The target was a bacterial thioesterase domain-containing protein, and the binder was a 78-residue minibinder.

Target sequence: MFDYPLYLKQLTAGEPVNNPFLDFLQIKAETVEKGYARFSMKIRPEFLQGAGIMQGGLGIALSSEAAAHAVMSTMAPGENLTTIELKNNFLSMASQGRLTAEATVFKRGRTLVFVDCTVKDDTGKYISKSSATLMIIPPKTD

Starting binder sequence: MNLEEALKEVKEKLSPENYEIVRLVLEGMKEDWEFMRDNGIKSLTVYLPFFDGEPVPSLIIEVEEDENGEIVFKLSFQ

In silico complex, binder last:
Amino acid sequence: MFDYPLYLKQLTAGEPVNNPFLDFLQIKAETVEKGYARFSMKIRPEFLQGAGIMQGGLGIALSSEAAAHAVMSTMAPGENLTTIELKNNFLSMASQGRLTAEATVFKRGRTLVFVDCTVKDDTGKYISKSSATLMIIPPKTD
Amino acid sequence: MNLEEALKEVKEKLSPENYEIVRLVLEGMKEDWEFMRDNGIKSLTVYLPFFDGEPVPSLIIEVEEDENGEIVFKLSFQ
């Protein structure tokens, strides 16, 4: 079973973690606190579509990771997590620089968790706004 | 339909593993209904990750209030 509390402790301490997707995109976990995460990612040439604009899915990937980690920071040992929905509004195009996603748990029910996430470029311009619903899966009892 | 009726229908149509996932969503929606209503969240689409060799089904769960202010579910199996 994936140990979310240990994973998160290691991630925030800057230790190696088992998350190949973060490694693939070179996403940096800047801050993770209870109910909050700030993640960043440099726009690389490989992310650009033919007109030189970052493909929007990369911003969504960054938002989804930030949202999940904001929820992970609220989880008890043995709980699991899955994403139910994520809605993204594209607000501005991006082609260079570093994007920063900030995710905040807006409501933590017993099962459903509602998270807002914004992505901004390094000038503070809003690139996207996401709303996500995630579900806490309780530990199995024997 | 109400929560109990929705749970019965889902239990009849889904594997035990997928039933547990949808049960948690339905119960969560009822528990947090006022928050969802106040924020305009009237549906969730659930993709069922534990699907033994079949295409991943989706379930659209729509919610509204009846005349008495009680939550009402509508289930659409894809």

The site comprised target strand residues T82, I84, E85, F106, K107, L112, F114, T133, M135 and I137, with loop residues G109, R110, T111 and P138. All structures and binding outcomes were computed predictions, not assay measurements. Each trial changed the incumbent, the best binder up to that point. The first incumbent was the starting design, which could not be placed reliably on the target.

## Trial 1

The predicted effect of L24→F and E31→T, both in binder helix 2, was, in a word, worse. Neither this variant nor the start had a dependable pose, so contacts offered no explanation.

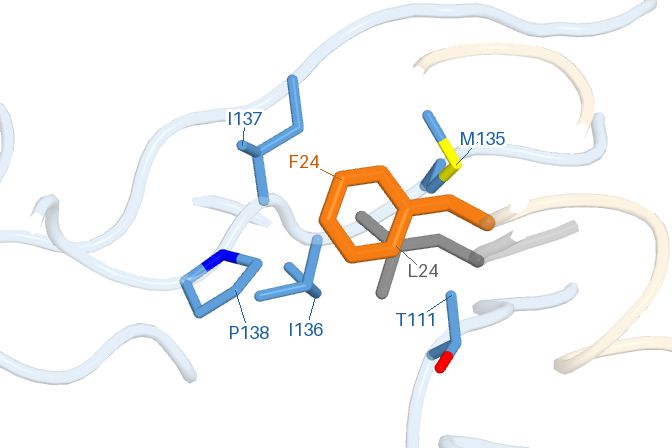
L24→F near target T111, M135 and P138, with the old side chain gray, the new one orange and target residues blue. Here and below, any dashes link polar atoms that lie close in one sampled model; the discussion ignores those that don't recur across predictions.

## Trial 2

With I21→F and F35→Y in helix 2, predicted binding was far stronger than the incumbent's. A defined pose emerged, with F21 against target T82, I84 and M135, and Y35 against target K107 and F114. The larger ring at 21 plausibly covered that mostly nonpolar patch, while tyrosine suited a mixed aromatic and charged surface. Their contributions were not separated, and both were carried forward.

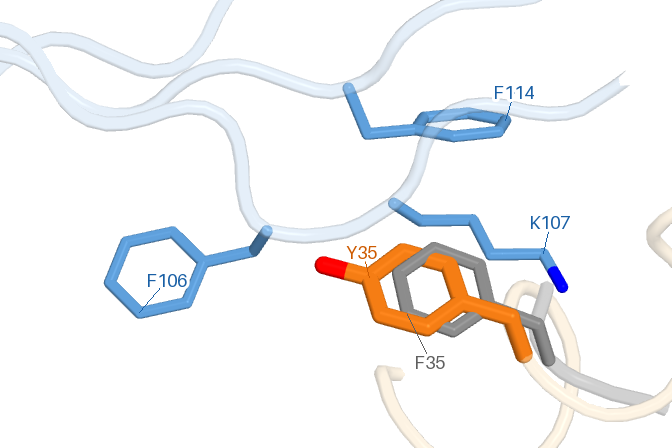
F35→Y near target F106, K107 and F114.

## Trial 3

Carrying L44→N in strand 1, the binder was severely impaired in predicted binding. Leucine had rested against target E85 and T133, whereas the variant had no reliable pose. The shorter, polar asparagine probably could not replace that nonpolar packing.

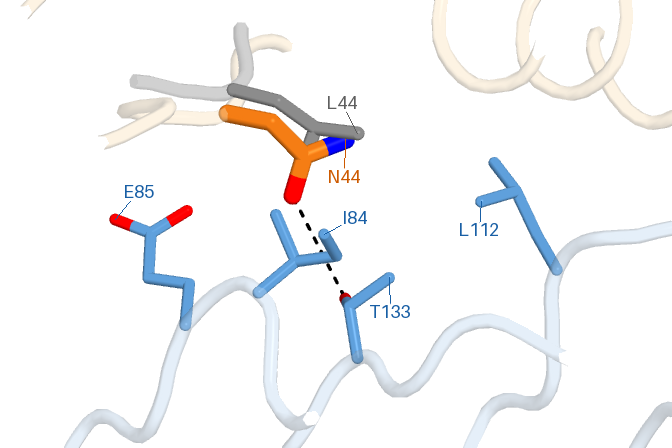
L44→N near target I84, E85 and T133.

## Trial 4

Against the target, the G28→R form was predicted to perform far worse than the incumbent. This helix 2 glycine had only grazed target T111 and L112, and arginine left the pose unresolved. The helix may have lain too close to the target to admit a large side chain.

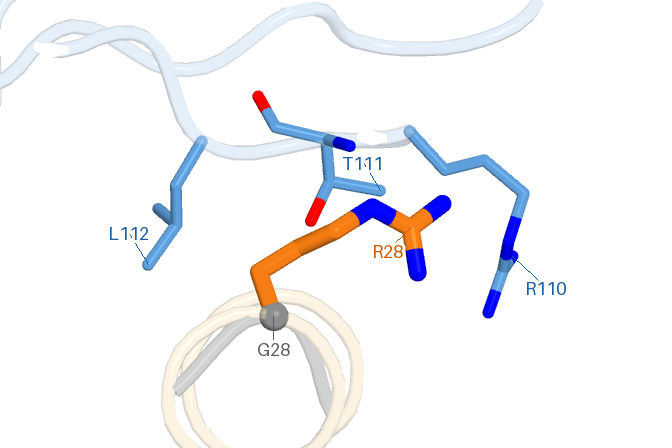
G28→R laid onto the earlier design's pose, near target R110, T111 and L112.

## Trial 5

The F21→I, D32→K variant greatly underperformed the incumbent in modelled binding. In helix 2, D32 had packed against target K107 and F114 and formed a salt bridge with K107. Lysine could have repelled that partner, while isoleucine removed the ring from target T82, I84 and M135. Either might explain why no dependable pose remained.

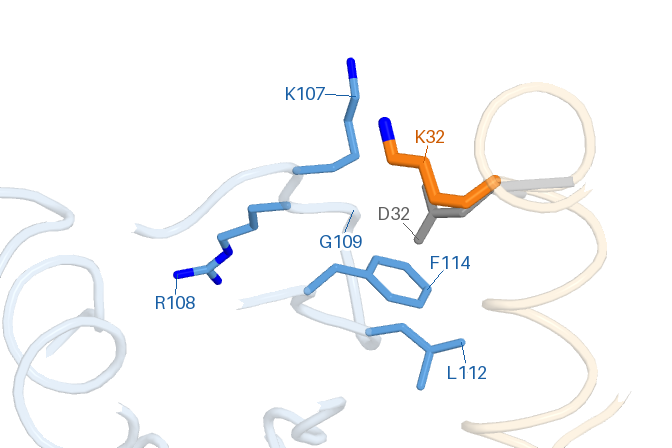
D32→K near target K107, G109 and F114.

## Trial 6

For G28→V with S43→N, the prediction was, in short, far worse. G28 had lightly touched target T111 and L112, and S43, in strand 1, had brushed target E85. The variant could not be placed reliably, again consistent with crowding at 28, although S43→N may have contributed.

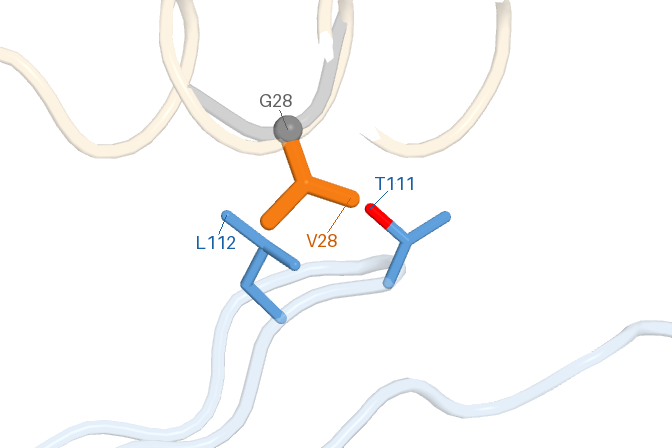
G28→V laid onto the earlier design's pose, near target T111 and L112.

## Trial 7

In the D32→E variant, the predicted association was stronger than the incumbent's. Glutamate kept the salt bridge with target K107 and the packing against K107 and F114, and also reached target G109. Its extra methylene apparently improved the fit, although binder E31 stopped packing against target R110, and L44 against target E85. This change was carried forward.

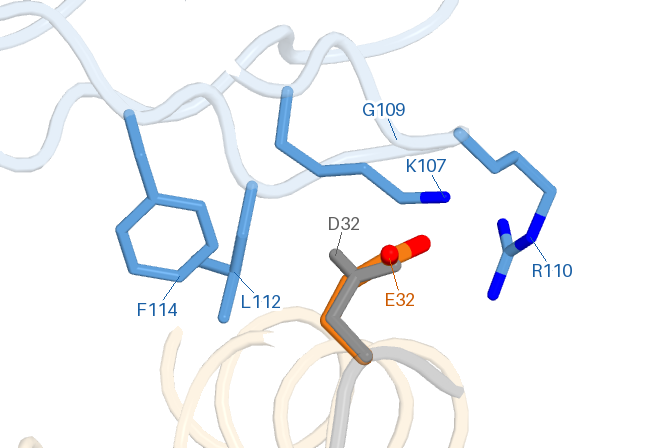
D32→E near target K107, G109 and F114.

## Trial 8

Carrying E32→L, the binder was essentially unchanged in predicted binding. Leucine gave up the salt bridge but still touched target K107, G109 and F114, and added L112. Binder E31 gained packing against target G109 and R110 and a hydrogen bond to the R110 backbone, while binder E27 lost its salt bridge with R110. These gains apparently offset the losses, so a charge at 32 was not essential. The incumbent kept E32.

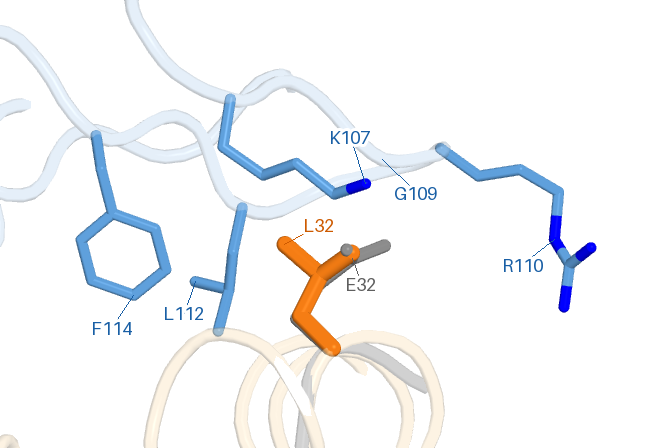
E32→L near target K107, G109, L112 and F114.

## Trial 9

The L24→Q, I41→M form was predicted to perform worse than the incumbent. L24 had packed against target T111, M135 and P138, with a backbone hydrogen bond to T111, but glutamine kept only M135. Loop position 41 touched target F114 either way. Binder L44 regained target E85, but E27 lost its bridge to target R110 and E32 its packing against target K107. The contacts pointed toward the polar residue at 24, without isolating it.

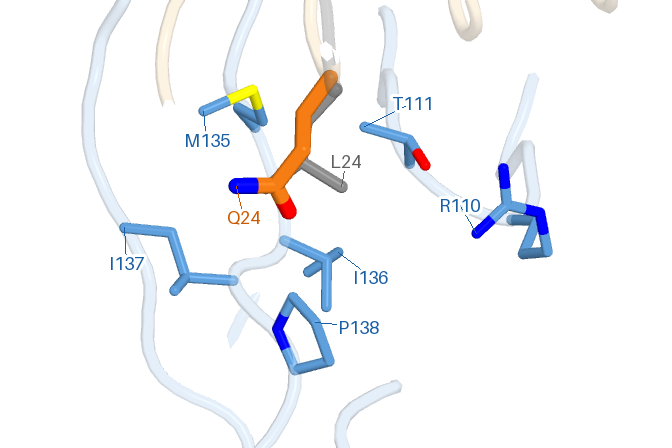
L24→Q near target T111, M135 and P138.

## Trial 10

The E27→D, E31→Y variant underperformed the incumbent in computed binding. Both helix 2 glutamates had formed salt bridges with target R110. The shorter aspartate made no lasting contact, while tyrosine packed against R110 and hydrogen-bonded to it. Binder E32 gained a hydrogen bond to the R110 backbone but lost packing against target K107. The neutral contacts seemingly did not make up for the charge pairing.

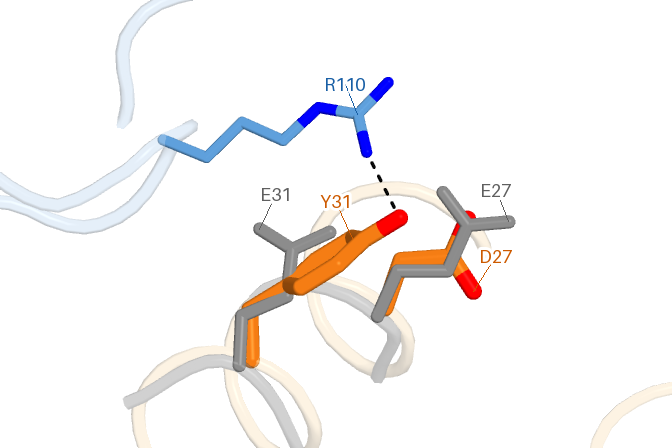
E31→Y and E27→D near target R110.

## Trial 11

Put briefly, E31→P with L44→V was predicted to be far worse. E31 had paired with target R110 and L44 had touched target T133, but the variant lacked a credible pose. Proline could have distorted helix 2 as well as removing the charge, and valine had less reach than leucine.

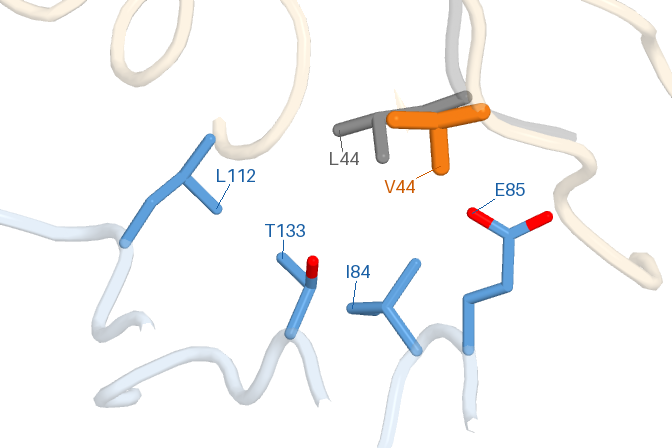
L44→V near target I84, E85 and T133.

## Trial 12

With E31→Y and E32→Y, modelled binding was far weaker than the incumbent's. The glutamates' salt bridges, to target R110 and K107 respectively, were no longer possible, and no reliable pose was found. Adjacent bulky rings may also have crowded the target loop.

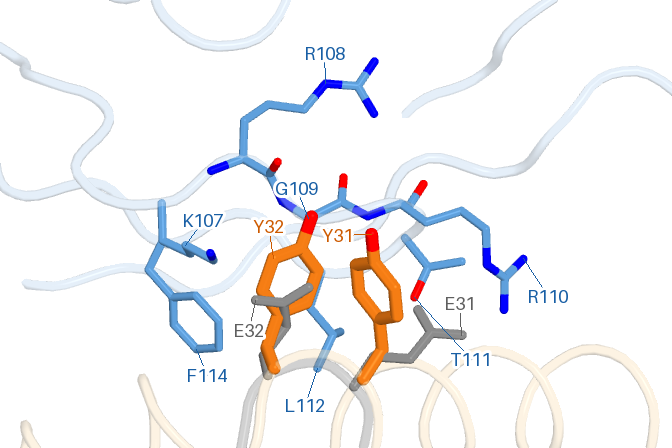
E32→Y and E31→Y laid onto the earlier design's pose, near target K107, G109, R110 and F114.

## Trial 13

Carrying W33→Y in helix 2 and P57→K in strand 2, the binder was improved in predicted binding. Neither position touched the target consistently before or after, so contacts did not explain the gain. An effect on the binder's own fold was possible, since proline lacks the backbone NH used in strand pairing. Both changes were carried forward.

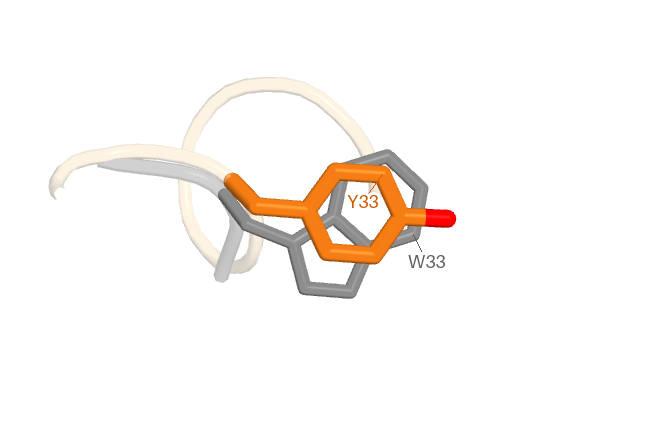
W33→Y, with no target residue close enough to be drawn.

## Trial 14

Against the target, the E31→L, E32→A form was expected to perform far worse than the incumbent, and its pose was unresolved. Neither replacement could form the salt bridges with target R110 and K107. Unlike leucine in trial 8, alanine at 32 probably offered too little packing in exchange.

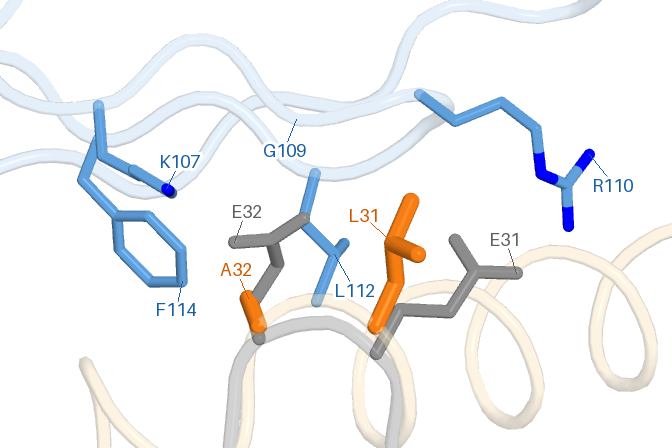
E32→A and E31→L laid onto the earlier design's pose, near target K107, R110 and F114.

## Trial 15

The E31→M, L44→I variant fell far short of the incumbent in predicted binding. Methionine touched target R110 without a salt bridge. L44 had by then contacted target I84, E85 and T133, whereas isoleucine kept only E85, suggesting that side-chain shape mattered. Also lost were binder L24's backbone hydrogen bond to target T111, E27's bridge to target R110 and E32's packing against target K107.

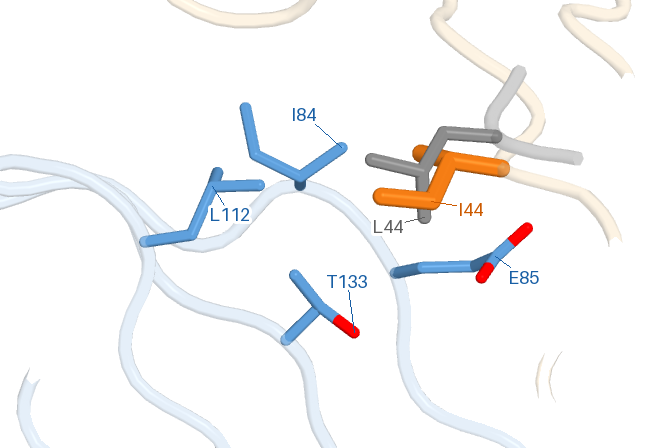
L44→I near target I84, E85 and T133.

## Trial 16

The predicted verdict on E32→L with M36→W was far worse. L32 again traded the target K107 salt bridge for contact with L112, and binder E31 made the same gains as in trial 8. Position 36, in helix 2, still touched target F114, but binder I41 no longer did, and binder T45 lost its backbone hydrogen bond to target E85. Because E32→L alone had been neutral in the preceding incumbent, the bulky tryptophan was the likelier cause, perhaps displacing the loop and strand 1.

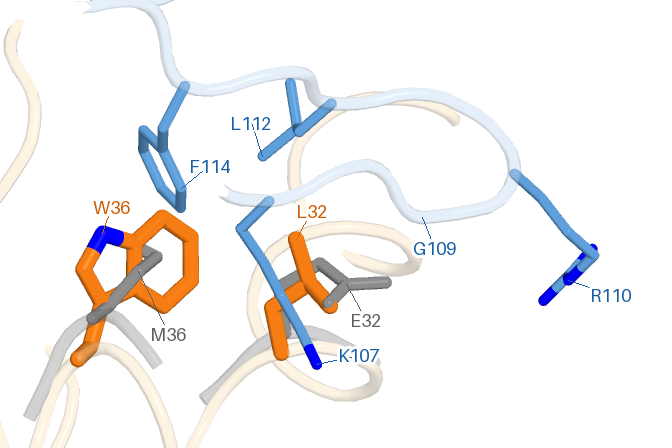
E32→L and M36→W near target K107, L112 and F114.

## Trial 17

In the F21→I, V25→L variant, predicted binding was weaker than the incumbent's. F21 had covered target T82, I84 and M135, whereas isoleucine merely grazed M135. Position 25, also in helix 2, touched M135 with either side chain, and binder L24 lost its backbone hydrogen bond to target T111. Losing the ring was a plausible cause, though not an isolated one.

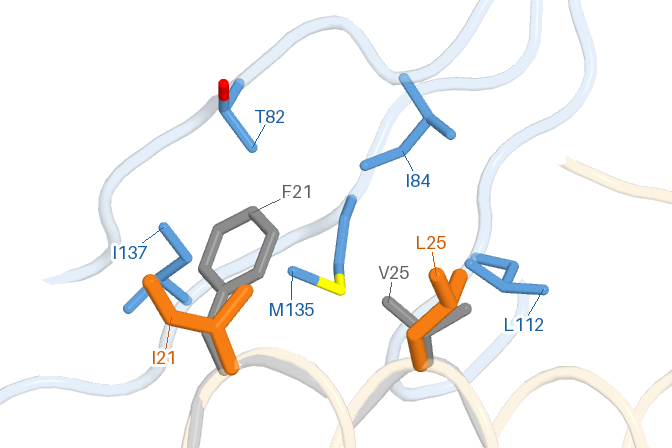
F21→I and V25→L near target T82, I84 and M135.

## Trial 18

Carrying E27→D and Y35→R, the binder was heavily impaired in modelled binding and had no dependable pose. E27 had paired with target R110, and Y35 had lain against target K107 and F114. Aspartate may again have fallen short, while arginine replaced an aromatic ring with a positive charge beside K107.

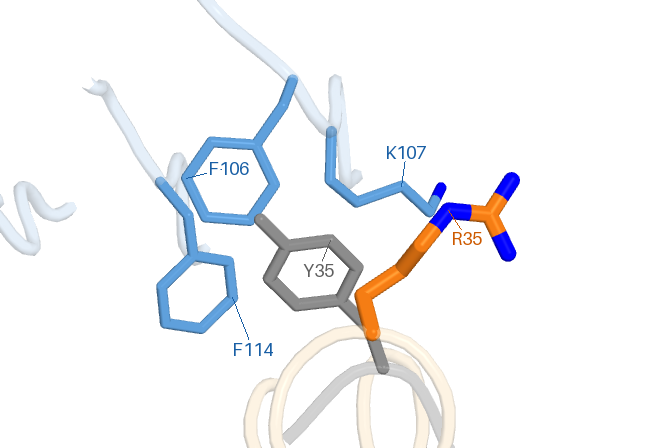
Y35→R near target F106, K107 and F114.

## Final design and target preferences

The best design, from trial 13, carried I21→F, D32→E, W33→Y, F35→Y and P57→K. It was predicted to bind far better than the start, with a confidently modelled interface.

Final binder sequence: MNLEEALKEVKEKLSPENYEFVRLVLEGMKEEYEYMRDNGIKSLTVYLPFFDGEPVKSLIIEVEEDENGEIVFKLSFQ

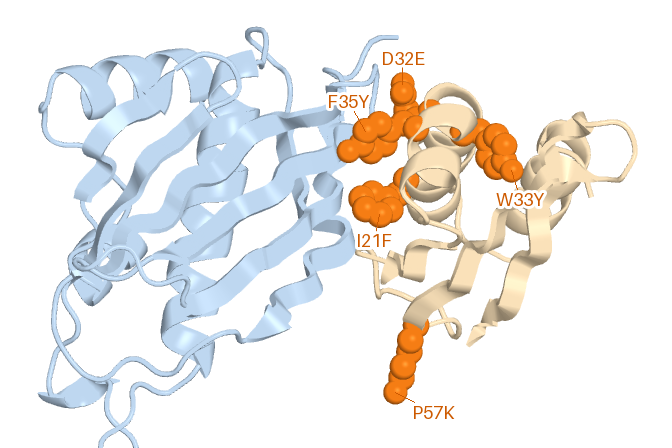
The final complex, with the target pale blue, the binder pale orange and side chains that differ from the start as orange spheres.

The predictions favored nonpolar packing along binder helix 2: an aromatic F21 on target T82, I84 and M135, L24 on target T111, M135 and P138, V25 on target M135, and M29 on target L112. Binder Y35, M36 and I41 gathered around target F114. In strand 1, leucine was preferred at 44, against target I84, E85 and T133. Backbone hydrogen bonds joined binder T45 to target E85 and binder L24 to target T111.

The target's basic residues favored glutamates, with binder E27 and E31 pairing with R110 and binder E32 with K107, although leucine served about as well at 32. Binder Y33 and K57 were favored as a pair without steady target contact.

The clearest changes to avoid were arginine in place of binder G28 and asparagine at 44. Paired changes also argued against valine at 28, β-branched residues at 44, a polar residue at 24, tryptophan at 36, positive charge at 32 or 35, and giving up F21, E27 or E31.